Swaps in an antibody Fv directed at a bacterial HMA domain-containing protein

The starting design is an antibody Fv that sits across helices and neighbouring loops of its target, a bacterial HMA domain-containing protein. All structures and binding effects described here, however plausible, are computed rather than measured.

Target sequence: MIKTNFKITNLDCEACIKLSTMALKKLPSVQTVKINLESGATEVESNQELEWEDIKTALVEVDKIAEK

Starting design: VH: EVQLLESGGGLVQPGGSLRLSCAASGFTLDELRASWVRQAPGKGLEWVSAILGPDDDTYYADSVKGRFTISRDNSKNTLYLQMNSLRAEDTAVYYCAKLQRLEWYWGQGTLVTVSS VL: DIQMTQSPSSLSASVGDRVTITCRASQSINGSLNWYQQKPGKAPKLLIYAISNLASGVPSRFSGSGSGTDFTLTISSLQPEDFATYYCQQSSRGASLTFGQGTKVEIK

A model of the two together, with the target as the first chain:
């Protein structure tokens, strides 16, 4: 189980968390997604290492910006 | 080409009603954030309302709560603003705005004039 | 409820000048801060999104910076087509969009 941590910098409501979670769960082998609305701190657990560019691309589709 | 086209503006008496439409082309208005923003003559931009997926959660400025209703019809790719109990201070150009891949797109606006 | 205050309300500058416009939020925001240009009779045009990212087709003379409550739009070398009113806008916390009151830039 691999943990990938990053920050979503432009969260602005609970619906944004739902959209971001849906987008990240489409990535290969993702098991869990934890997002803190106040800080944007995000942890994704997966069986395989995730590519950073794929994380960014998935979040852009729901209008979110990720930073390491 | 992404395009938003507002319609339905016009002259109405105080207490009257209007329904604004914003037709989208070049993208869909489905799960993403769309907003109504207005600008009174000679004044700055004022947010009015927003709708945000996936549950179509709706949000309103205090100045319009209870009088305005935002909705969308995905089969027509159209955003609506139902405006009831209109007041003189609602006079403005009304823009629809859509967030798409981190960028906000705006229509050309439709003028609403509330006057006796 | 977050208030956005811009400075200055208006300015006059010559072609080639460096122009700086500031925007202050009444409480800390998490980076959903945008800048718009609006010319008379036209809809607003997005310049900068998420503090410092240049929107598509926007000249590189525009840049944005800031954090917390204090944000800046800079035009490194003012051009004649930059005559417009500029707005900051935030969408942190909730779905509301809050705009600054605008800064009118006049070219001498």
């Amino acid at each position: 189980m691999i943990k990938t941590n990053f920050k979503i910098t432009n969260l602005d409501c609970e619906a944004c968390i739902k959209l971001s979670t849906m987008a990240l769960k489409k990535l290969p082998s993702v098991q869990t997604v934890k997002i803190n609305l106040e800080s944007g701190a995000t942890e994704v657990e997966s069986n395989q290492e995730l590519e950073w560019e794929d994380i960014k691309t998935a979040l852009v589709e729901v209008d979110k910006i990720a930073e390491k | 080409e992404v395009q938003l086209l507002e319609s339905g503006g016009g002259l109405v008496q105080p207490g009257g009603s209007l329904r604004l439409s914003c037709a989208a082309s070049g993208f869909t208005l489905d799960e993403l954030r769309a907003s109504w923003v207005r600008q009174a003559p000679g004044k700055g931009l004022e947010w009015v309302s927003a709708i945000l997926g996936p549950d179509d959660d709706t949000y309103y400025a205090d100045s319009v709560k209870g009088r305005f209703t935002i909705s969308r019809d995905n089969s027509k790719n159209t955003l609506y603003l139902q405006m009831n109990s209109l007041r003189a201070e609602d006079t403005a150009v009304y823009y629809c705005a859509k967030l798409q891949r981190l960028e906000w797109y705006w229509g050309q606006g439709t003028l609403v004039t509330v006057s006796s | 409820d977050i208030q956005m205050t811009q400075s200055p309300s208006s300015l006059s500058a010559s072609v080639g000048d460096r122009v700086t416009i500031t925007c202050r939020a009444s409480q800390s925001i998490n980076g959903s801060l945008n800048w718009y240009q609006q010319k008379p009779g036209k809809a607003p045009k997005l310049l900068i999104y998420a503090i410092s990212n240049l929107a598509s087709g926007v000249p590189s003379r525009f840049s944005g910076s800031g954090s917390g409550t204090d944000f800046t739009l800079t035009i490194s070398s003012l051009q004649p087509e930059d005559f417009a009113t500029y707005y900051c806008q935030q969408s942190s916390r909730g779905a509301s969009l809050t705009f600054g009151q605008g800064t009118k830039v006049e070219i001498k």

Numbering is sequential along each chain, not by an antibody scheme. In CDR-H2, heavy-chain Leu52 rests on target Leu19, and heavy-chain Asp55 forms a salt bridge with target Lys18. In CDR-H3, heavy-chain Leu99, Arg101 and Leu102 cover target Val60, Glu61, Asp63 and Ile65. Light-chain Asn30 hydrogen-bonds to the backbone of target Leu11, and light-chain Tyr49 lies against target Ile65. Each trial modifies the best design so far, called the parent sequence.

Trial 1 swaps heavy-chain Gly53 to Met and light-chain Gly94 to Asn. Benchmarked against the parent sequence, the variant ranks lower for predicted binding. The heavy-chain glycine grazes target Leu19, and the light-chain glycine grazes target Asp12 and Cys13. These loops may need glycine's small size or flexibility, but the variant cannot be placed reliably, so its contacts are unknown.

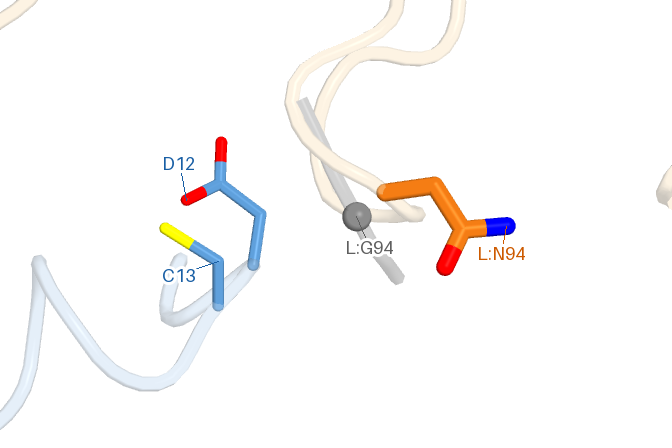
Light-chain Gly94 to Asn is overlaid on the earlier pose, with the old residue gray, the new side chain orange, and target Asp12 and Cys13 blue. Dashes in these pictures mark polar contacts in a single prediction; some don't hold up in repeat predictions, and the text doesn't count them.

Trial 2 swaps heavy-chain Gly53 to Phe and Asp55 to Tyr. Under these swaps, predicted affinity moves downward. Tyrosine lacks the charge that pairs with target Lys18, which is one possible cause, although the modelled complex is too uncertain to confirm it.

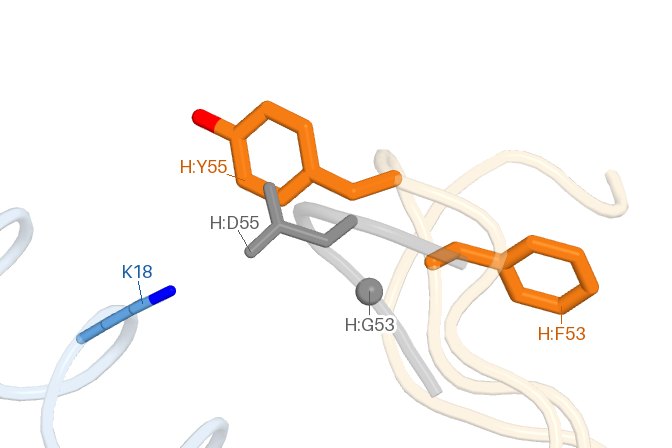
Heavy-chain Asp55 to Tyr and Gly53 to Phe are shown with target Lys18.

Trial 3 swaps heavy-chain Leu102 to Ile and light-chain Tyr49 to Pro. This binder is predicted to hold the target more loosely. Both original residues touch target Ile65, and the leucine also meets target Val60 and Asp63. No dependable pose emerges, but altered branching and a framework proline could each disturb this patch.

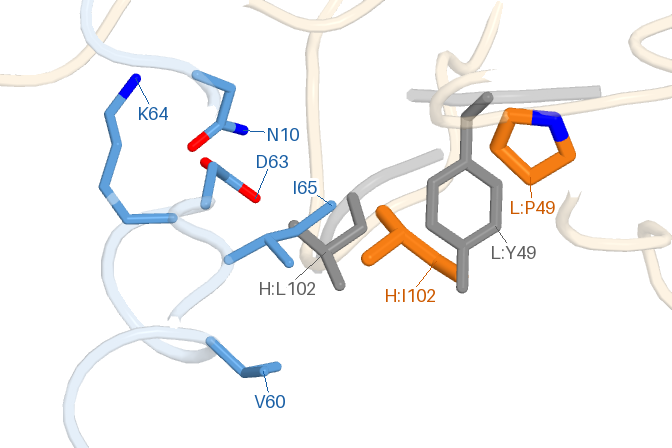
Heavy-chain Leu102 to Ile and light-chain Tyr49 to Pro are overlaid on the earlier pose near target Val60, Asp63 and Ile65.

Trial 4 swaps heavy-chain Leu99 to Ser and light-chain Ser32 to Leu. With this pair, predicted binding improves. The new serine hydrogen-bonds to target Asp63, where leucine only pressed against it, and a hydroxyl plausibly suits that carboxylate better. In CDR-L1, the new leucine makes fuller contact with target Asn10, while heavy-chain Asp57 gains contact with target Ala15. Neither swap is tested alone, and both enter the parent sequence.

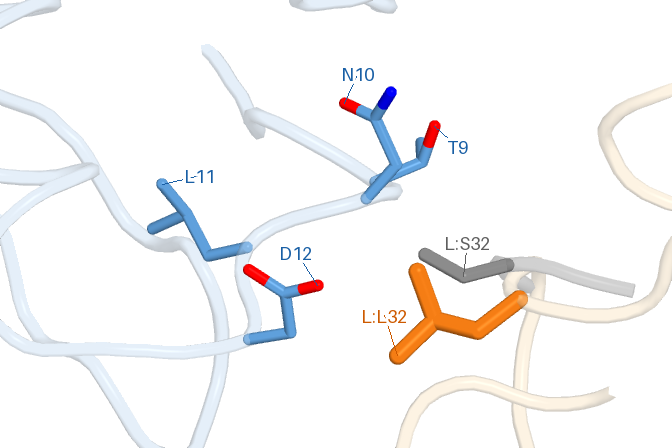
Light-chain Ser32 to Leu is shown beside target Thr9, Asn10, Leu11 and Asp12.

Trial 5 swaps heavy-chain Asp55 to Tyr, with light-chain Ser91 to Arg and Ser92 to Lys. Modelled with the target, the variant is seemingly a weaker binder. Tyrosine touches target Lys18 but gives up the salt bridge. Arginine turns a hydrogen bond with target Asp12 into a salt bridge, yet approaches the positive target Lys64, and the new lysine remains peripheral. The lost pairing and added repulsion may outweigh the gain.

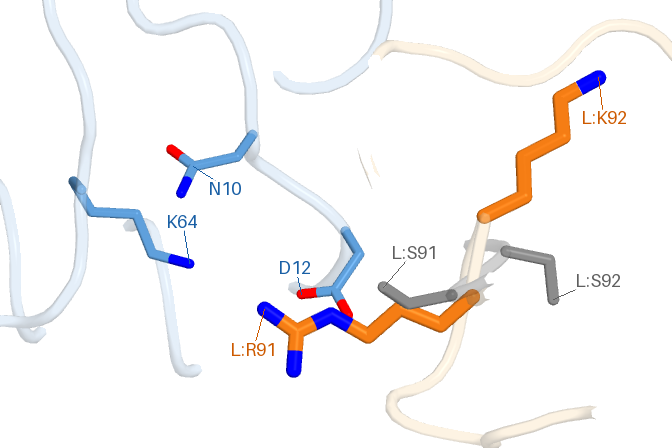
Light-chain Ser91 to Arg and Ser92 to Lys are shown with target Asn10, Asp12 and Lys64.

Trial 6 swaps heavy-chain Arg101 to Ser and light-chain Ser91 to Arg. Against the parent sequence, the variant ranks far lower for predicted binding. Heavy-chain Arg101 lies on target Val60, pairs with target Glu61 and makes a backbone hydrogen bond to target Asp63, whereas serine scarcely reaches Glu61. The binder shifts, and both the new arginine and heavy-chain Arg33 pair with target Asp63. These new bridges apparently do not compensate.

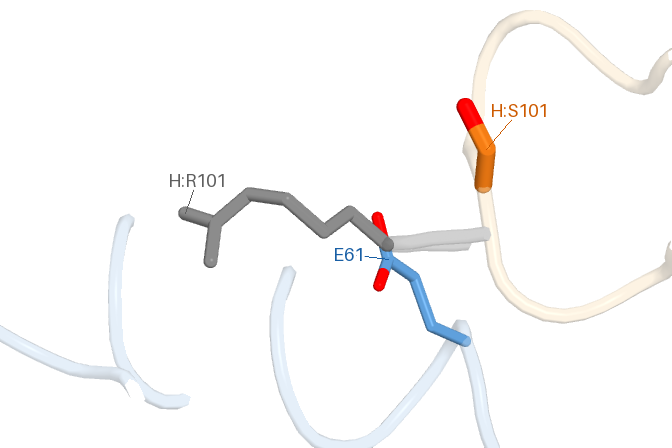
Heavy-chain Arg101 to Ser is shown near target Glu61, with the old binder overlaid on the new pose.

Trial 7 swaps heavy-chain Arg101 to Gly and light-chain Leu32 to Arg. Computed affinity moves downward. Glycine gives up the grip on target Val60, Glu61 and Asp63, while light-chain position 32 leaves target Asn10 for Val60 and Asp63. The binder again shifts, breaking the bridge between heavy-chain Arg33 and target Asp12. A long positive side chain at heavy-chain position 101 may therefore help set the orientation.

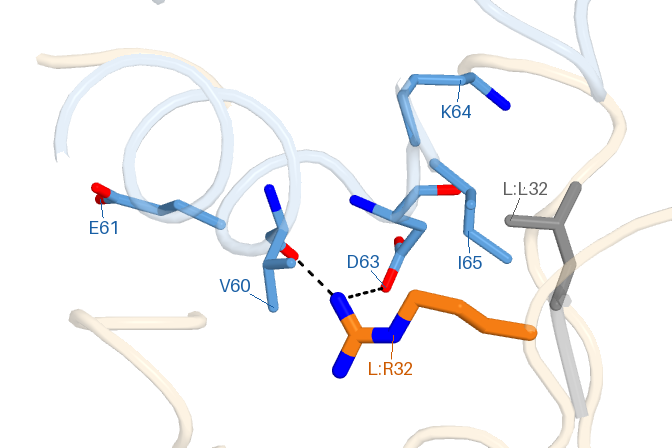
Light-chain Leu32 to Arg is shown near target Val60 and Asp63, with the old binder overlaid on the new pose.

Trial 8 swaps heavy-chain Glu31 to Ile and light-chain Ser91 to Pro. This binder is expected to hold the target more tightly. In CDR-H1, isoleucine settles against target Leu19 and Met22, nonpolar helix residues that glutamate only skims. Proline loses the hydrogen bond to target Asp12, while heavy-chain Tyr59 gains packing and a hydrogen bond at target Ala15. The hydrophobic match is a likely contributor, though it is not isolated. Both swaps join the parent sequence.

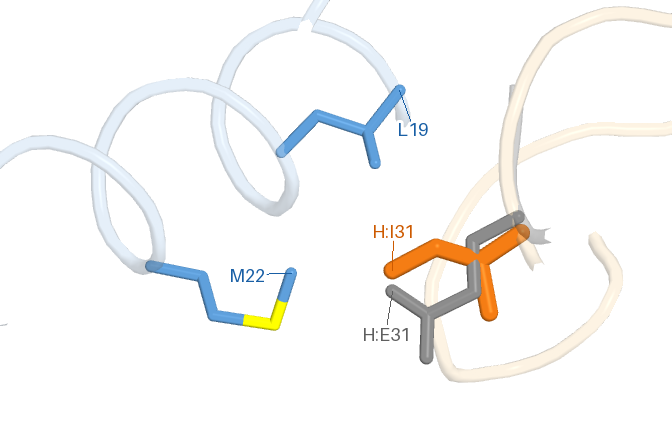
Heavy-chain Glu31 to Ile is shown with target Leu19 and Met22.

Trial 9 swaps heavy-chain Ser99 to Leu and light-chain Asn30 to Tyr. Here predicted binding suffers severely. Leucine removes the hydrogen bond to target Asp63, and heavy-chain contacts with target Val62, Cys13 and the Ala15 backbone are lost elsewhere. Light-chain position 30 only brushes target Thr9 with either residue, so the contacts point toward the leucine.

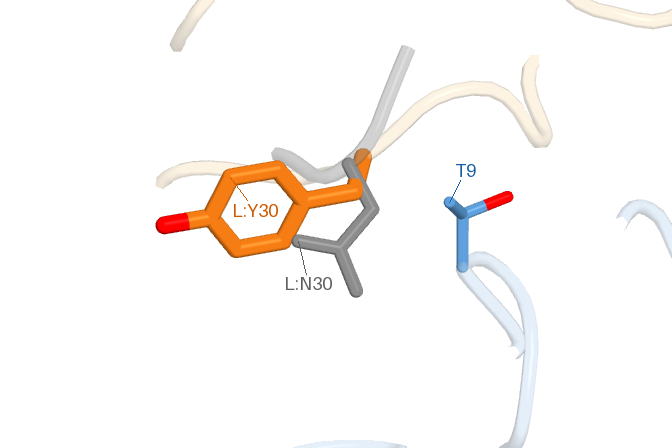
Light-chain Asn30 to Tyr is shown beside target Thr9.

Trial 10 swaps heavy-chain Gly53 to Met and Tyr59 to Val. In the modelled complex, the variant appears to be a weaker binder. Tyrosine covers target Cys13 and Ala15 and hydrogen-bonds to the latter's backbone, whereas valine, probably too short, makes no lasting contact. Methionine still only grazes target Leu19. Other CDR-H2 contacts fall away, although heavy-chain Leu32 and Leu102 gain some packing.

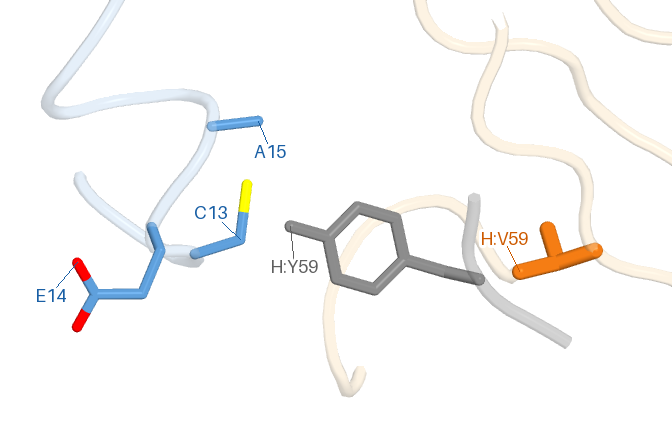
Heavy-chain Tyr59 to Val is shown with target Cys13, Glu14 and Ala15.

Trial 11 swaps heavy-chain Arg33 to Pro, with light-chain Arg93 to Asp and Gly94 to His. Compared with the parent sequence, the variant ranks lower for predicted binding. Proline removes a positive charge near target Lys64, but also the salt bridge to target Asp12. The new aspartate has the reverse problem, pairing with Lys64 while lying near Asp12. Histidine contacts target Asp12 and Cys13 in place of glycine's backbone-to-backbone bond. These adjacent, opposite target charges seem hard to satisfy together.

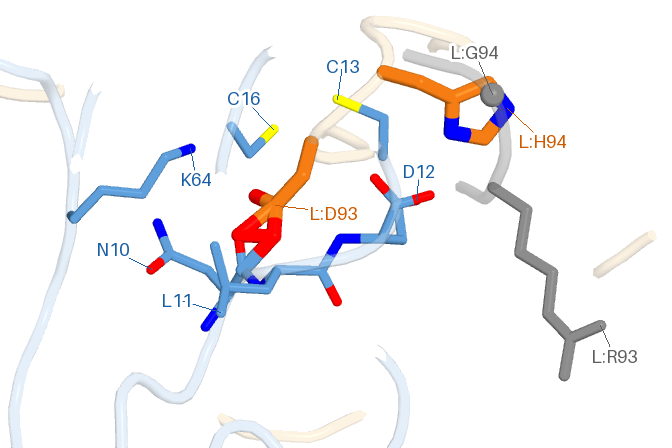
Light-chain Arg93 to Asp and Gly94 to His are shown near target Asp12, Cys13 and Lys64, with the old binder overlaid on the new pose.

Trial 12 swaps heavy-chain Ile31 to Ala and Ser99 to Lys, with light-chain Leu32 to Trp. Under these swaps, predicted affinity moves sharply downward. Alanine loses target Leu19 and Met22. Lysine forms a salt bridge with target Asp63, and tryptophan lies across target Val60, Asp63 and Ile65 instead of Asn10. The binder moves, separating heavy-chain Arg33 from target Asp12, perhaps because two large side chains crowd one loop.

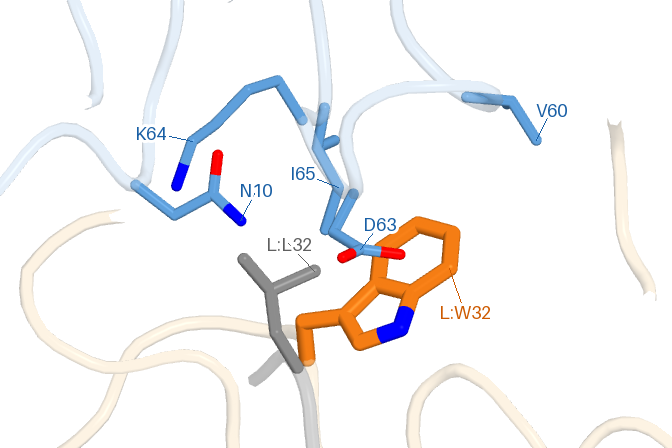
Light-chain Leu32 to Trp is shown near target Val60, Asp63 and Ile65, with the old binder overlaid on the new pose.

Trial 13 swaps light-chain Asn30 to Tyr, Leu32 to Thr and Pro91 to Ser. The design is predicted to bind more tightly. The restored serine sits more fully against target Asp12 than proline does, threonine eases away from target Asn10, and tyrosine stays marginal at target Thr9. These modest changes do not clearly explain the gain. All three pass into the parent sequence, and tyrosine's presence here adds suspicion to the leucine of trial 9.

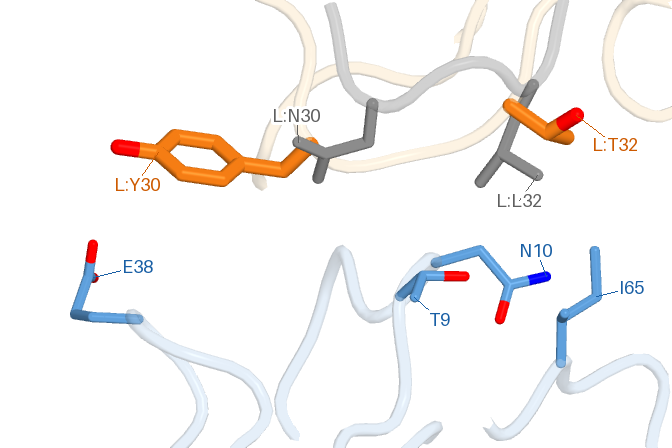
Light-chain Asn30 to Tyr and Leu32 to Thr are shown with target Thr9 and Asn10.

Trial 14 swaps heavy-chain Ser99 to Leu and Arg101 to Lys. With this pair, predicted binding suffers greatly. The variant's placement is too uncertain to assign contacts. Lysine retains the charge that pairs with target Glu61, but leucine has no hydroxyl for target Asp63, making it the likelier cause.

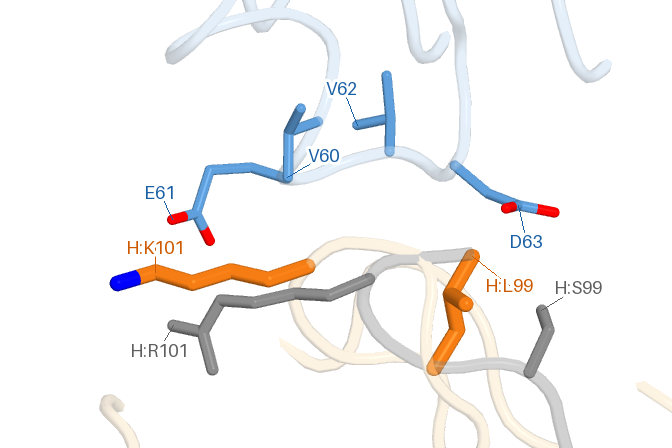
Heavy-chain Arg101 to Lys and Ser99 to Leu are shown with target Val60 through Asp63.

Trial 15 swaps heavy-chain Leu52 to Met and Asp57 to Asn. As modelled, the variant seems a weaker binder. Methionine keeps target Cys13 and Ala15 but loses Leu19, and the neutral asparagine keeps target Ala15 but loses the salt bridge to Lys18. Heavy-chain Tyr59 also releases target Ala15. Even conservative swaps appear to upset the fit of CDR-H2.

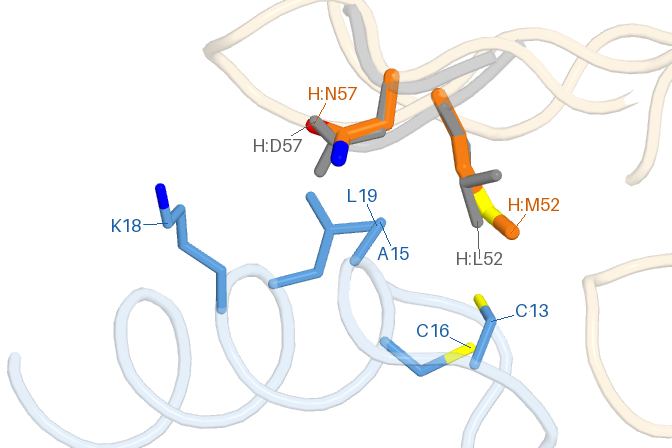
Heavy-chain Leu52 to Met and Asp57 to Asn are shown with target Cys13, Ala15, Lys18 and Leu19.

Trial 16 swaps heavy-chain Arg101 to Lys and Glu103 to Leu. Benchmarked against the parent sequence, the variant ranks about equally for predicted binding and is not carried forward. Lysine reproduces arginine's contacts with target Val60, Glu61 and Asp63, and heavy-chain position 103 has no consistent contact either way. Lysine thus seems tolerated, further implicating heavy-chain Leu99 in trial 14.

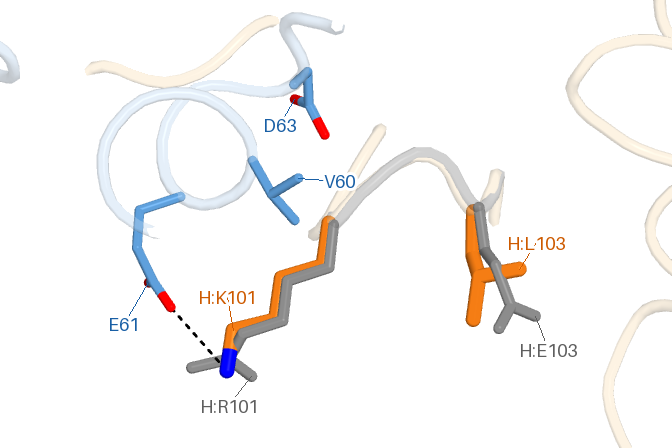
Heavy-chain Arg101 to Lys and Glu103 to Leu are shown with target Val60, Glu61 and Asp63.

Trial 17 swaps heavy-chain Arg33 to Phe and Asp55 to Gly, with light-chain Ala95 to Met. Computed affinity moves steeply downward. The heavy-chain swaps remove salt bridges to target Asp12 and Lys18, and heavy-chain Ile31 lifts off target Leu19 and Met22. Methionine adds contact with target Ala15 but lacks alanine's backbone bond to target Asp12. The combined loss of polar anchors probably matters.

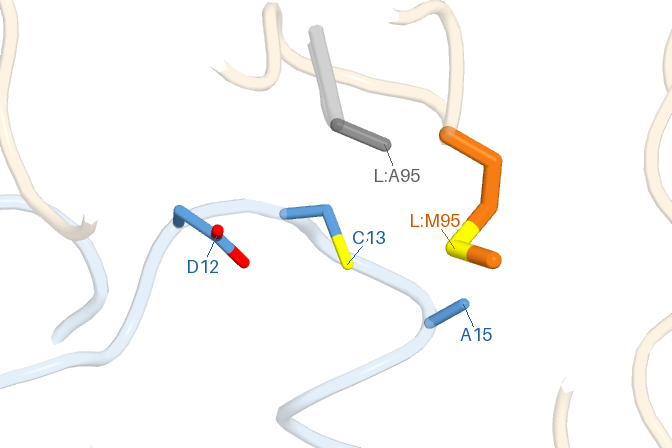
Light-chain Ala95 to Met is shown with target Asp12, Cys13 and Ala15.

Trial 18 swaps heavy-chain Tyr59 to Phe and Leu102 to Gly. This binder is predicted to hold the target far more loosely. Without the hydroxyl, phenylalanine loses the bond to the target Ala15 backbone and only skims target Cys13. Glycine keeps the backbone bond to target Asp63 but not the packing against it and target Ile65. Either loss could contribute.

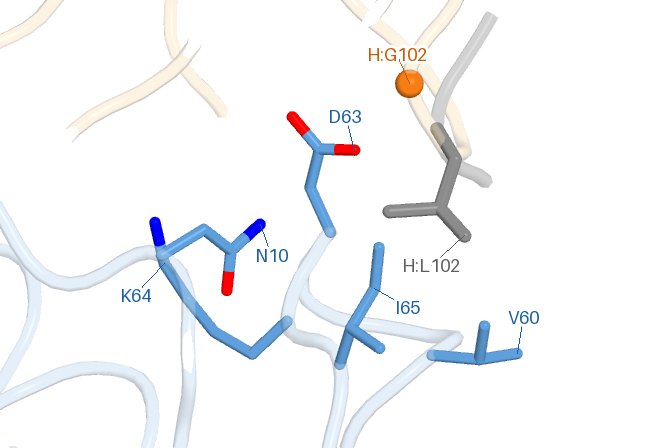
Heavy-chain Leu102 to Gly is shown with target Val60, Asp63 and Ile65.

The best design overall comes from trial 13 and ranks far above the start for predicted binding, with a confidently modelled interface. It carries heavy-chain Glu31 to Ile and Leu99 to Ser, and light-chain Asn30 to Tyr and Ser32 to Thr.

Final design: VH: EVQLLESGGGLVQPGGSLRLSCAASGFTLDILRASWVRQAPGKGLEWVSAILGPDDDTYYADSVKGRFTISRDNSKNTLYLQMNSLRAEDTAVYYCAKSQRLEWYWGQGTLVTVSS VL: DIQMTQSPSSLSASVGDRVTITCRASQSIYGTLNWYQQKPGKAPKLLIYAISNLASGVPSRFSGSGSGTDFTLTISSLQPEDFATYYCQQSSRGASLTFGQGTKVEIK

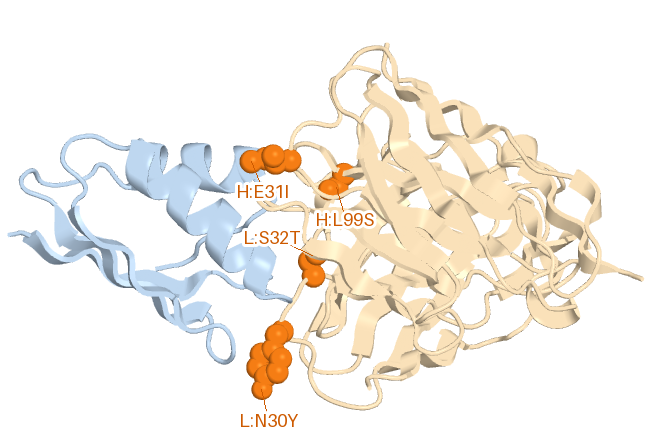
The final complex is shown with the target pale blue, the binder pale orange and the side chains that differ from the start as orange spheres.

Because every trial combines swaps, preferences at single positions remain inferences. Around target Val60 to Ile65, the predictions favor a small hydrogen-bonding residue at heavy-chain position 99, arginine or lysine at 101, and leucine at 102. Along target Ala15 to Met22, they favor hydrophobic heavy-chain Ile31 and Leu52, acidic heavy-chain Asp55 and Asp57 facing target Lys18, and heavy-chain Tyr59 with its hydroxyl. At target Asp12, they favor heavy-chain Arg33 together with small light-chain residues at 91, 94 and 95, the last two bonding through their backbones.

The predictions disfavor leucine at heavy-chain position 99, bulk at heavy-chain position 53, arginine at light-chain position 91, and arginine or tryptophan at light-chain position 32. More broadly, they favor matching side-chain chemistry to the existing pose over adding salt bridges that come with a nearby like charge or a displaced binder.